# A helical minibinder on the sheet of a 4'-phosphopantetheinyl transferase

The target was a 4'-phosphopantetheinyl transferase domain-containing protein from Bacillaceae, possibly represented here by a single domain. The binder was a helical miniprotein of 76 residues.

Target sequence: MISVGIDLVDIERFKLALSRSGELFVSRILTTYEVEKYDSHQWAILFSAKECVIKIIKQLPKGFCLKDIQVDILPNNELLVTLRDPLYRQIDLPTNSVRGTYKKFKDCIVTHLIL

Starting binder: GPLTKLEERRLPVRLIDLAARNIRTPEEKAFVHRLATDFLEEDLSLEQVADRLVEFYETRNPGLARRVRRIYRDSQ

This is the structural model for those sequences.
């Protein structure tokens, strides 16, 4: 499979969604590891990376959950994205990890992943 | 009217995403990957992204090139 994912997250809209749905949003989107490791101002980066994975996979398996995707923020705006079981076992990818980068602008975050 | 700064980034991202969804070959993947990388590193304008896409795709995928031109034209 050949795929590239790119995504833009509007920072103010993300903050608004978080303020309205906070605990439910977090519980549906972020792993416990991500919540413990990253501050809330970094959560938009994590969300954007997960959206890129959705674009790369195209057809999501039944029962898919965004917590099946775990994101590590690395130095120099790099990202390591890990596809967890059961998601990884349900899709036909050569590896369970995806690499990419992000850039934070004043008003948005743009994230790019390549498989 | 003039685009907001957010809209100025949203449109080129939309064009790159459109191209990414239409990757058919390793050559096209390499092109889209490089374009996305350059967009992030150099803060490419909508015009720069559209021009690169049209130049690459007009002989390779003319339908995609036409869609890029239409989106760019409609944003002016």

The site lay mainly on the target's β-strands, which presented V4, I6, L8, V110, H112 and I114. Around them were I2, F105 and the charged D10, K55, K103 and D107. The binder met this surface with its first two helices.

All structures and binding outcomes described here were computed, not measured. Each design was compared with the baseline, the best sequence up to that point, and its substitutions were carried forward only where stated.

## K29→N + L40→V

Together, K29→N + L40→V were predicted to weaken binding. Both shortened a side chain on helix 2. N29 hydrogen-bonded to the target's S3 backbone but gave up K29's contacts with I114 and L115. V40 only grazed the target's V110 and H112 and lost leucine's backbone hydrogen bond to K103. Insufficient reach was a plausible cause at either position.

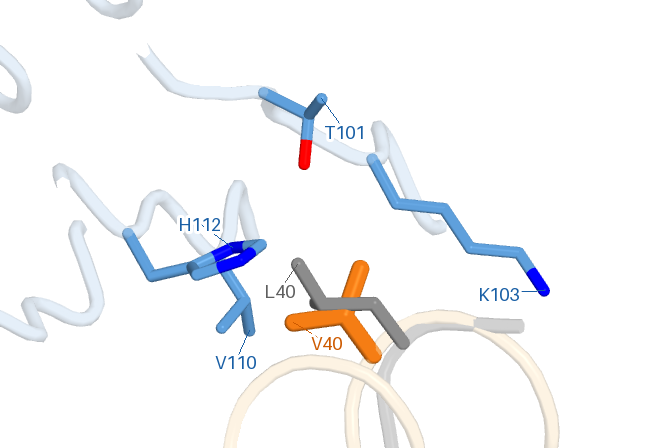
L40→V beside target T101, K103, V110 and H112, with the old side chain gray, the new one orange and target residues blue. These views use one predicted model apiece and draw its polar contacts as dashes; only those that persist from model to model count as bonds in the text.

## A20→Y + A36→F

The calculation strongly disfavored A20→Y + A36→F. The binder's alanines had rested against target V4 and H112, respectively. With aromatic rings in their place, no reliable binding arrangement emerged. Crowding seemed likely, although the two effects could not be separated.

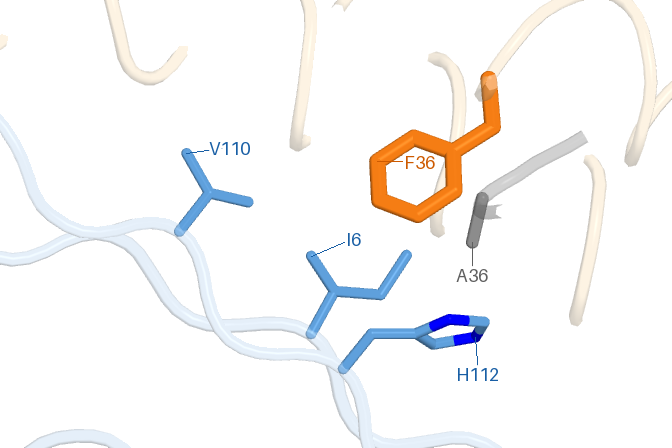
A36→F with target I6, V110 and H112.

## Y57→F

Y57→F left predicted binding essentially unchanged. Removing this hydroxyl altered a helix 3 residue that made no lasting contact with the target in either form.

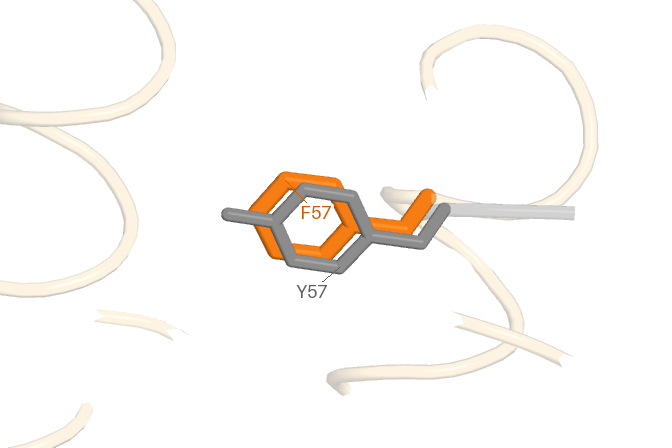
Y57→F, with no target residue close enough to draw.

## A20→W

With A20→W alone, the modelled interaction got much weaker. Tryptophan kept alanine's contact with target V4, hydrogen-bonded to its backbone and reached S3. Elsewhere, binder D17 lost its salt bridge to target K55, and binder I23 left target I2. The large ring probably disturbed the seating of helix 1, outweighing its own new contacts.

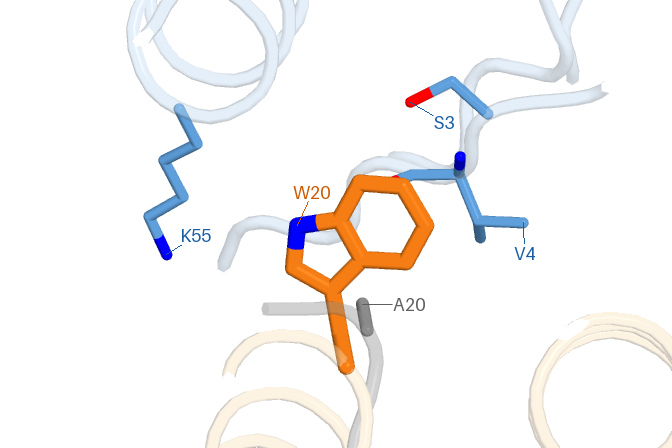
A20→W with target S3, V4 and K55.

## E41→D

E41→D was predicted to be tolerated. Glutamate and aspartate both just brushed target K103 from helix 2, and the substitution preserved the negative charge near that lysine.

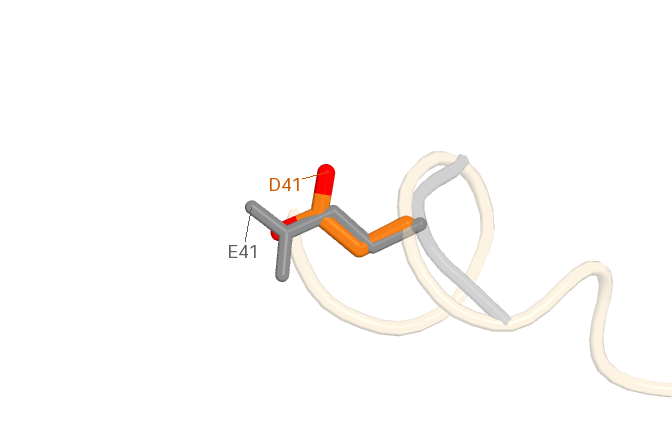
E41→D, with no target residue in drawing range.

## L6→N

The modelled interface deteriorated with L6→N. On helix 1, leucine had lain against target L8, D10, D107 and C108, with a backbone hydrogen bond to D107. Asparagine hydrogen-bonded to D10 and still touched D107, but lost the rest. A polar bond apparently could not replace nonpolar coverage here.

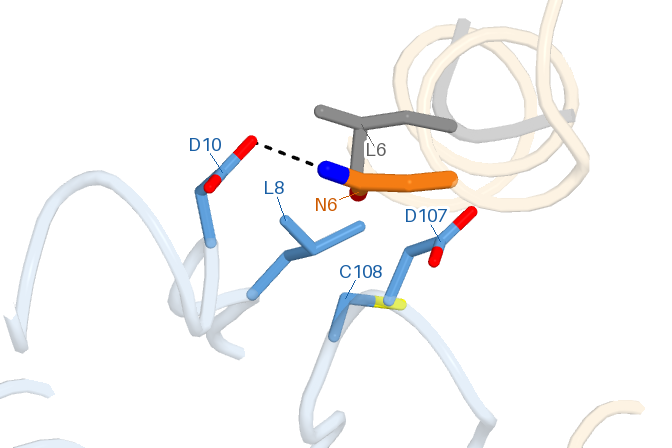
L6→N among target L8, D10, D107 and C108.

## E41→L

E41→L was predicted to be damaging. The faint contact with target K103 disappeared, too small a change to explain the result by itself. Since aspartate had been tolerated, this position may have benefited from an acidic or water-compatible side chain.

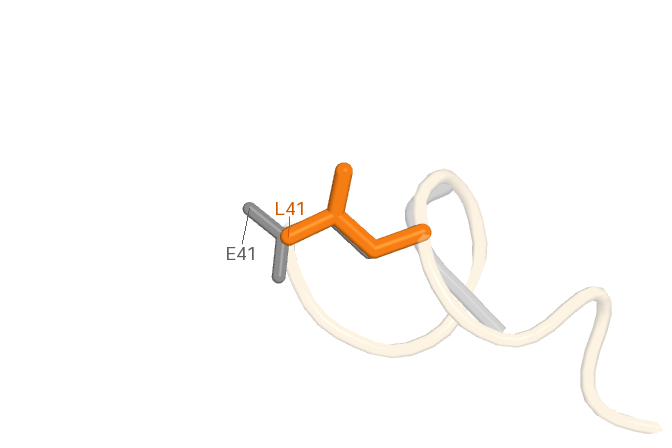
E41→L, with no target residue near enough to show.

## F39→Y

F39→Y made little difference to the calculation. Either ring on helix 2 only skimmed target V110. Binder L6 and R9 lost their contacts with target D107, including R9's salt bridge, while R9 gained a contact with target L8.

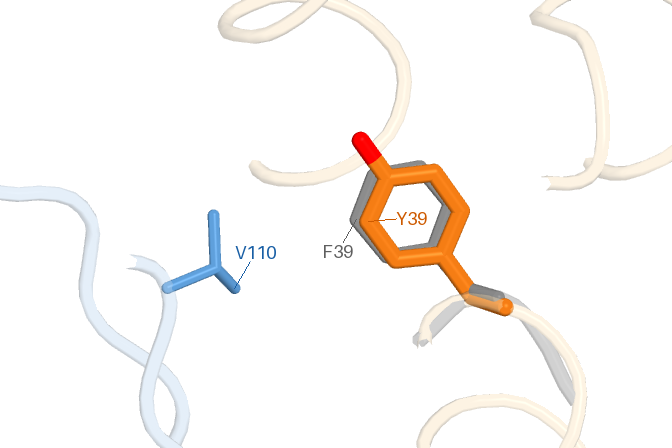
F39→Y next to target V110.

## H33→S

Predicted binding held steady with H33→S. Serine preserved histidine's contact with target I114, suggesting that this part of helix 2 did not need a ring to meet the sheet.

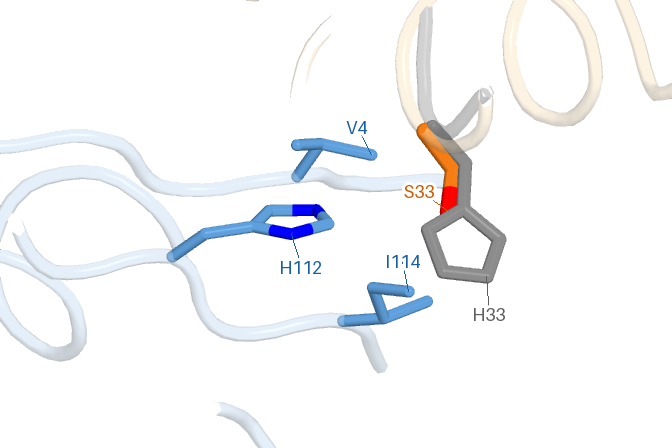
H33→S with target V4, H112 and I114.

## P26→L

The calculation was indifferent to P26→L. Early in helix 2, proline had touched target I2, whereas leucine found no regular partner. That peripheral contact seemed dispensable.

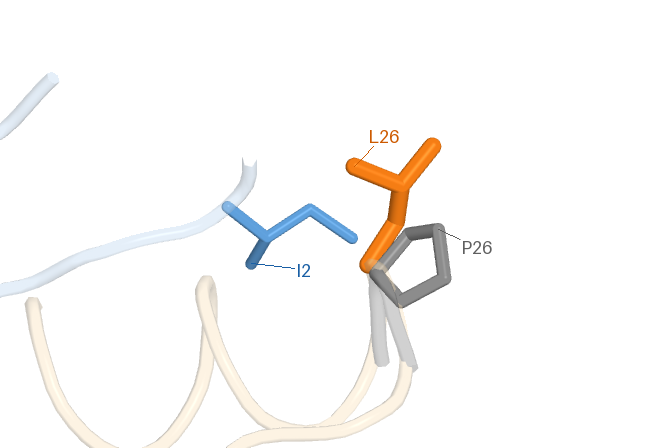
P26→L near target I2.

## K5→W

K5→W was disfavored by the calculation. On helix 1, lysine had scarcely met target D107, while tryptophan spread over F105, K106 and D107. The hydrogen bond from binder L6 and the salt bridge from R9 to target D107 were lost. Those losses had been tolerated with F39→Y, so removing a positive charge near D107, or adding bulk, may also have mattered.

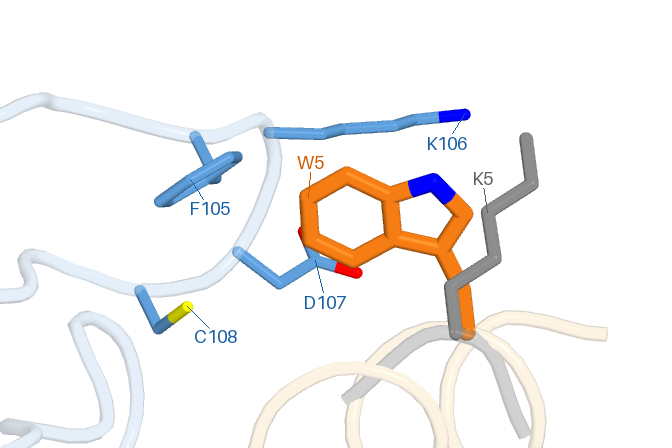
K5→W against target F105, K106, D107 and C108.

## K29→Q

K29→Q was predicted to strengthen binding and became the new baseline. Glutamine retained lysine's contacts with target I2 and I114 and the hydrogen bond to the L115 backbone, and added a bond to the S3 backbone. Binder L40 also gained contact with the target's Y102 and closer contact with K103.

An amide can both donate and accept hydrogen bonds, which suits exposed backbone groups. The earlier asparagine had reached S3 but not L115, so glutamine's extra methylene probably let it bridge the two segments.

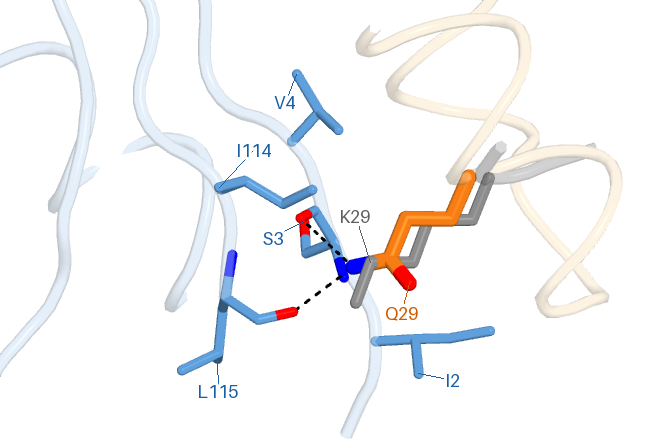
K29→Q with target I2, S3, V4, I114 and L115.

## I23→L

The modelled interaction got weaker with I23→L. From the loop between helices 1 and 2, both isomers touched target I2, S3 and V4, although binder L40 lost side-chain contact with target K103. The local contacts offered no explanation; isoleucine's β-branching may have suited the loop better.

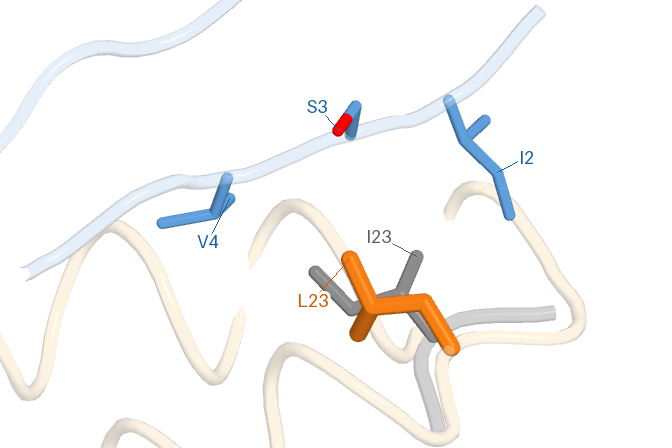
I23→L beside target I2, S3 and V4.

## N22→Q + L40→M

The modelled interface improved with N22→Q + L40→M, and both were carried forward. Binder position 22, at the end of helix 1, engaged the target neither before nor after. Methionine kept leucine's contacts with target Y102, K103, V110 and H112, including the backbone hydrogen bond to K103, and extended to T101 and T111. Binder H33 also gained a hydrogen bond to target H112.

A long, flexible nonpolar chain plausibly fitted this stretch of sheet well, consistent with valine's limited reach earlier. Neither substitution was tested alone, however, so the credit remained uncertain.

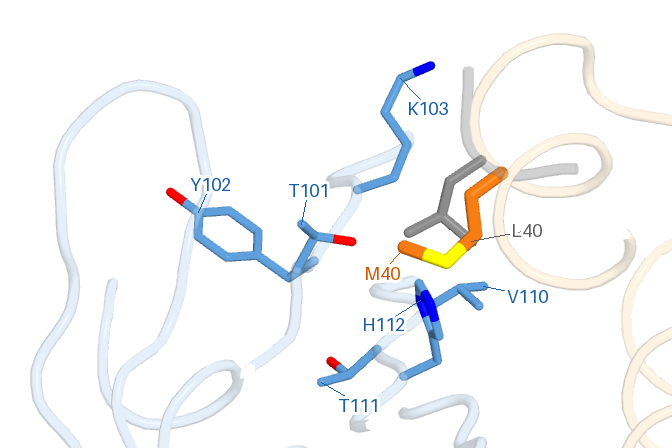
L40→M with target T101, Y102, K103, V110, T111 and H112.

## T59→G

T59→G had no appreciable effect on predicted binding. Glycine often destabilizes helices, but this helix 3 position lay off the interface, and the target contacts were unaffected.

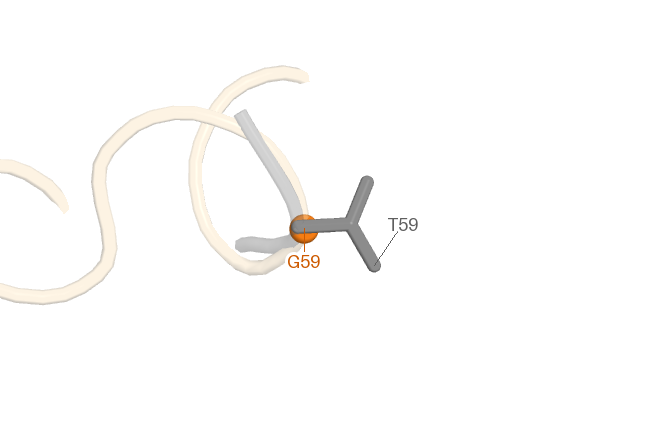
T59→G, with no target residue close enough to include.

## P12→N

P12→N was predicted to be advantageous and joined the baseline. Neither residue made a persistent target contact. Neighboring binder V13 gained target D7, while a few contacts elsewhere lapsed, including that of M40 with target T101. Proline lacks the backbone NH needed for regular helical hydrogen bonding, so replacing it may have let helix 1 settle better against the sheet.

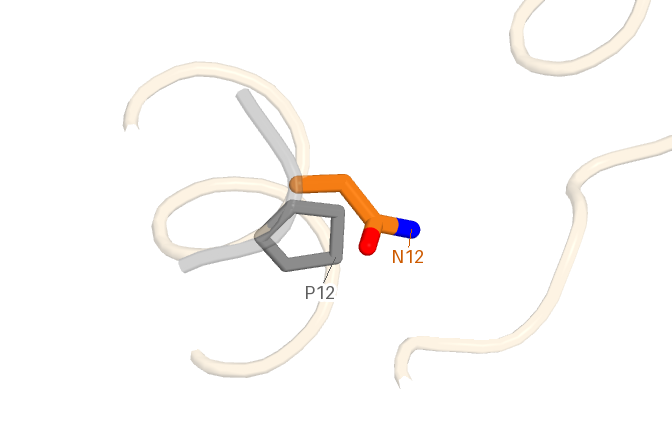
P12→N, with no target residue near enough to draw.

## A36→T

The calculation rated A36→T about level with the baseline. Threonine kept alanine's contact with target H112 and also reached I6. There was apparently room for modest growth here, but no evident reward.

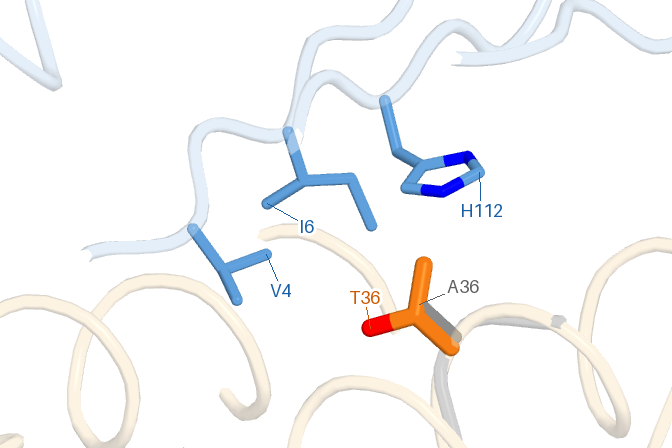
A36→T with target V4, I6 and H112.

## T37→N

With T37→N, the modelled interaction got neither stronger nor weaker. On helix 2, threonine had lightly brushed target H112, and asparagine did the same to H112 and T101. Both small polar residues remained marginal to the interface.

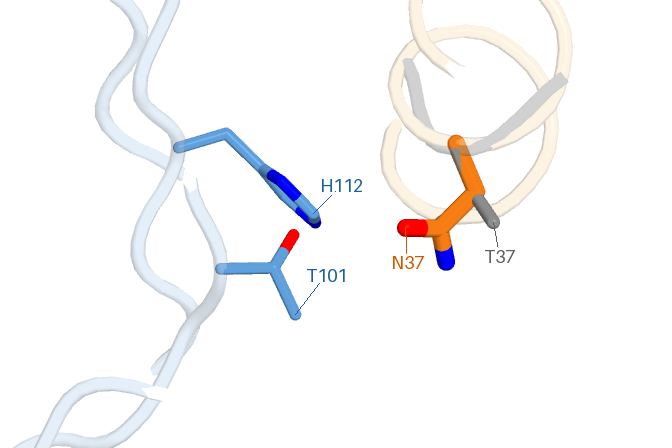
T37→N near target T101 and H112.

## D17→G

D17→G was predicted to be tolerated. The starting salt bridge from this helix 1 aspartate to target K55 had already faded in the baseline, leaving only glancing contact with K55 and I6. Glycine still grazed I6, so little was given up.

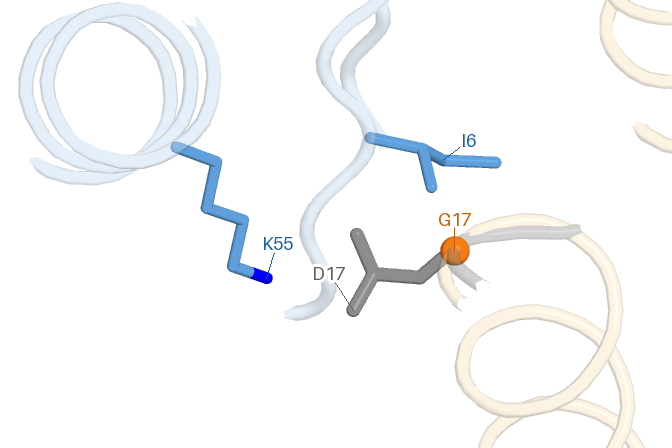
D17→G with target I6 and K55.

## The resulting binder

The best design overall carried P12→N + N22→Q + K29→Q + L40→M. It was predicted to bind much more strongly than the starting sequence, and its interface was modelled with confidence.

Final binder: GPLTKLEERRLNVRLIDLAARQIRTPEEQAFVHRLATDFMEEDLSLEQVADRLVEFYETRNPGLARRVRRIYRDSQ

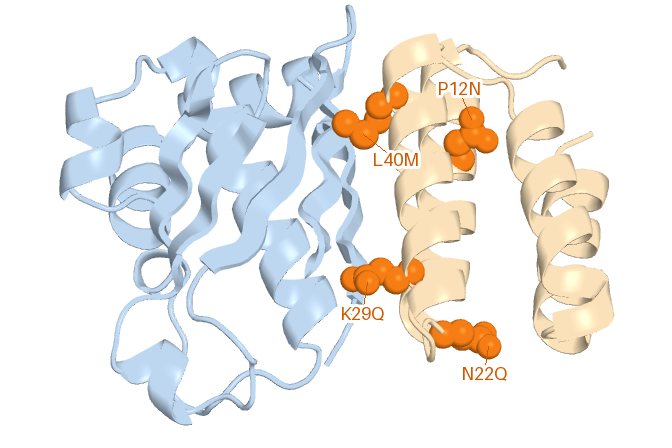
The whole final complex, with the target pale blue, the binder pale orange and the side chains that differ from the start as orange spheres.

## What this target wants from a binder

The predictions favored nonpolar coverage of the sheet with polar bonds at its edges. On the binder, that meant leucine at 6 beside target C108, a small residue at 20 over target V4, and isoleucine at 23. They favored glutamine at 29, linking the target's S3 and L115 backbones, and probably methionine at 40, lying across V110 and H112. Position 12 did better with asparagine than proline, and position 41 with an acid than leucine.

Binder V13 and I16 covered target I6, while R9 and R10 formed salt bridges with target D107 and D10, but these positions were never varied. Positions 17, 26, 33, 36, 37, 39, 57 and 59 accepted the single substitutions tried.

The predictions argued against tryptophan at 5 or 20, asparagine at 6, paired aromatics at 20 and 36, and shortening 29 and 40 together. Fit appeared to matter more than added contact, since both tryptophans touched more of the target yet weakened predicted binding.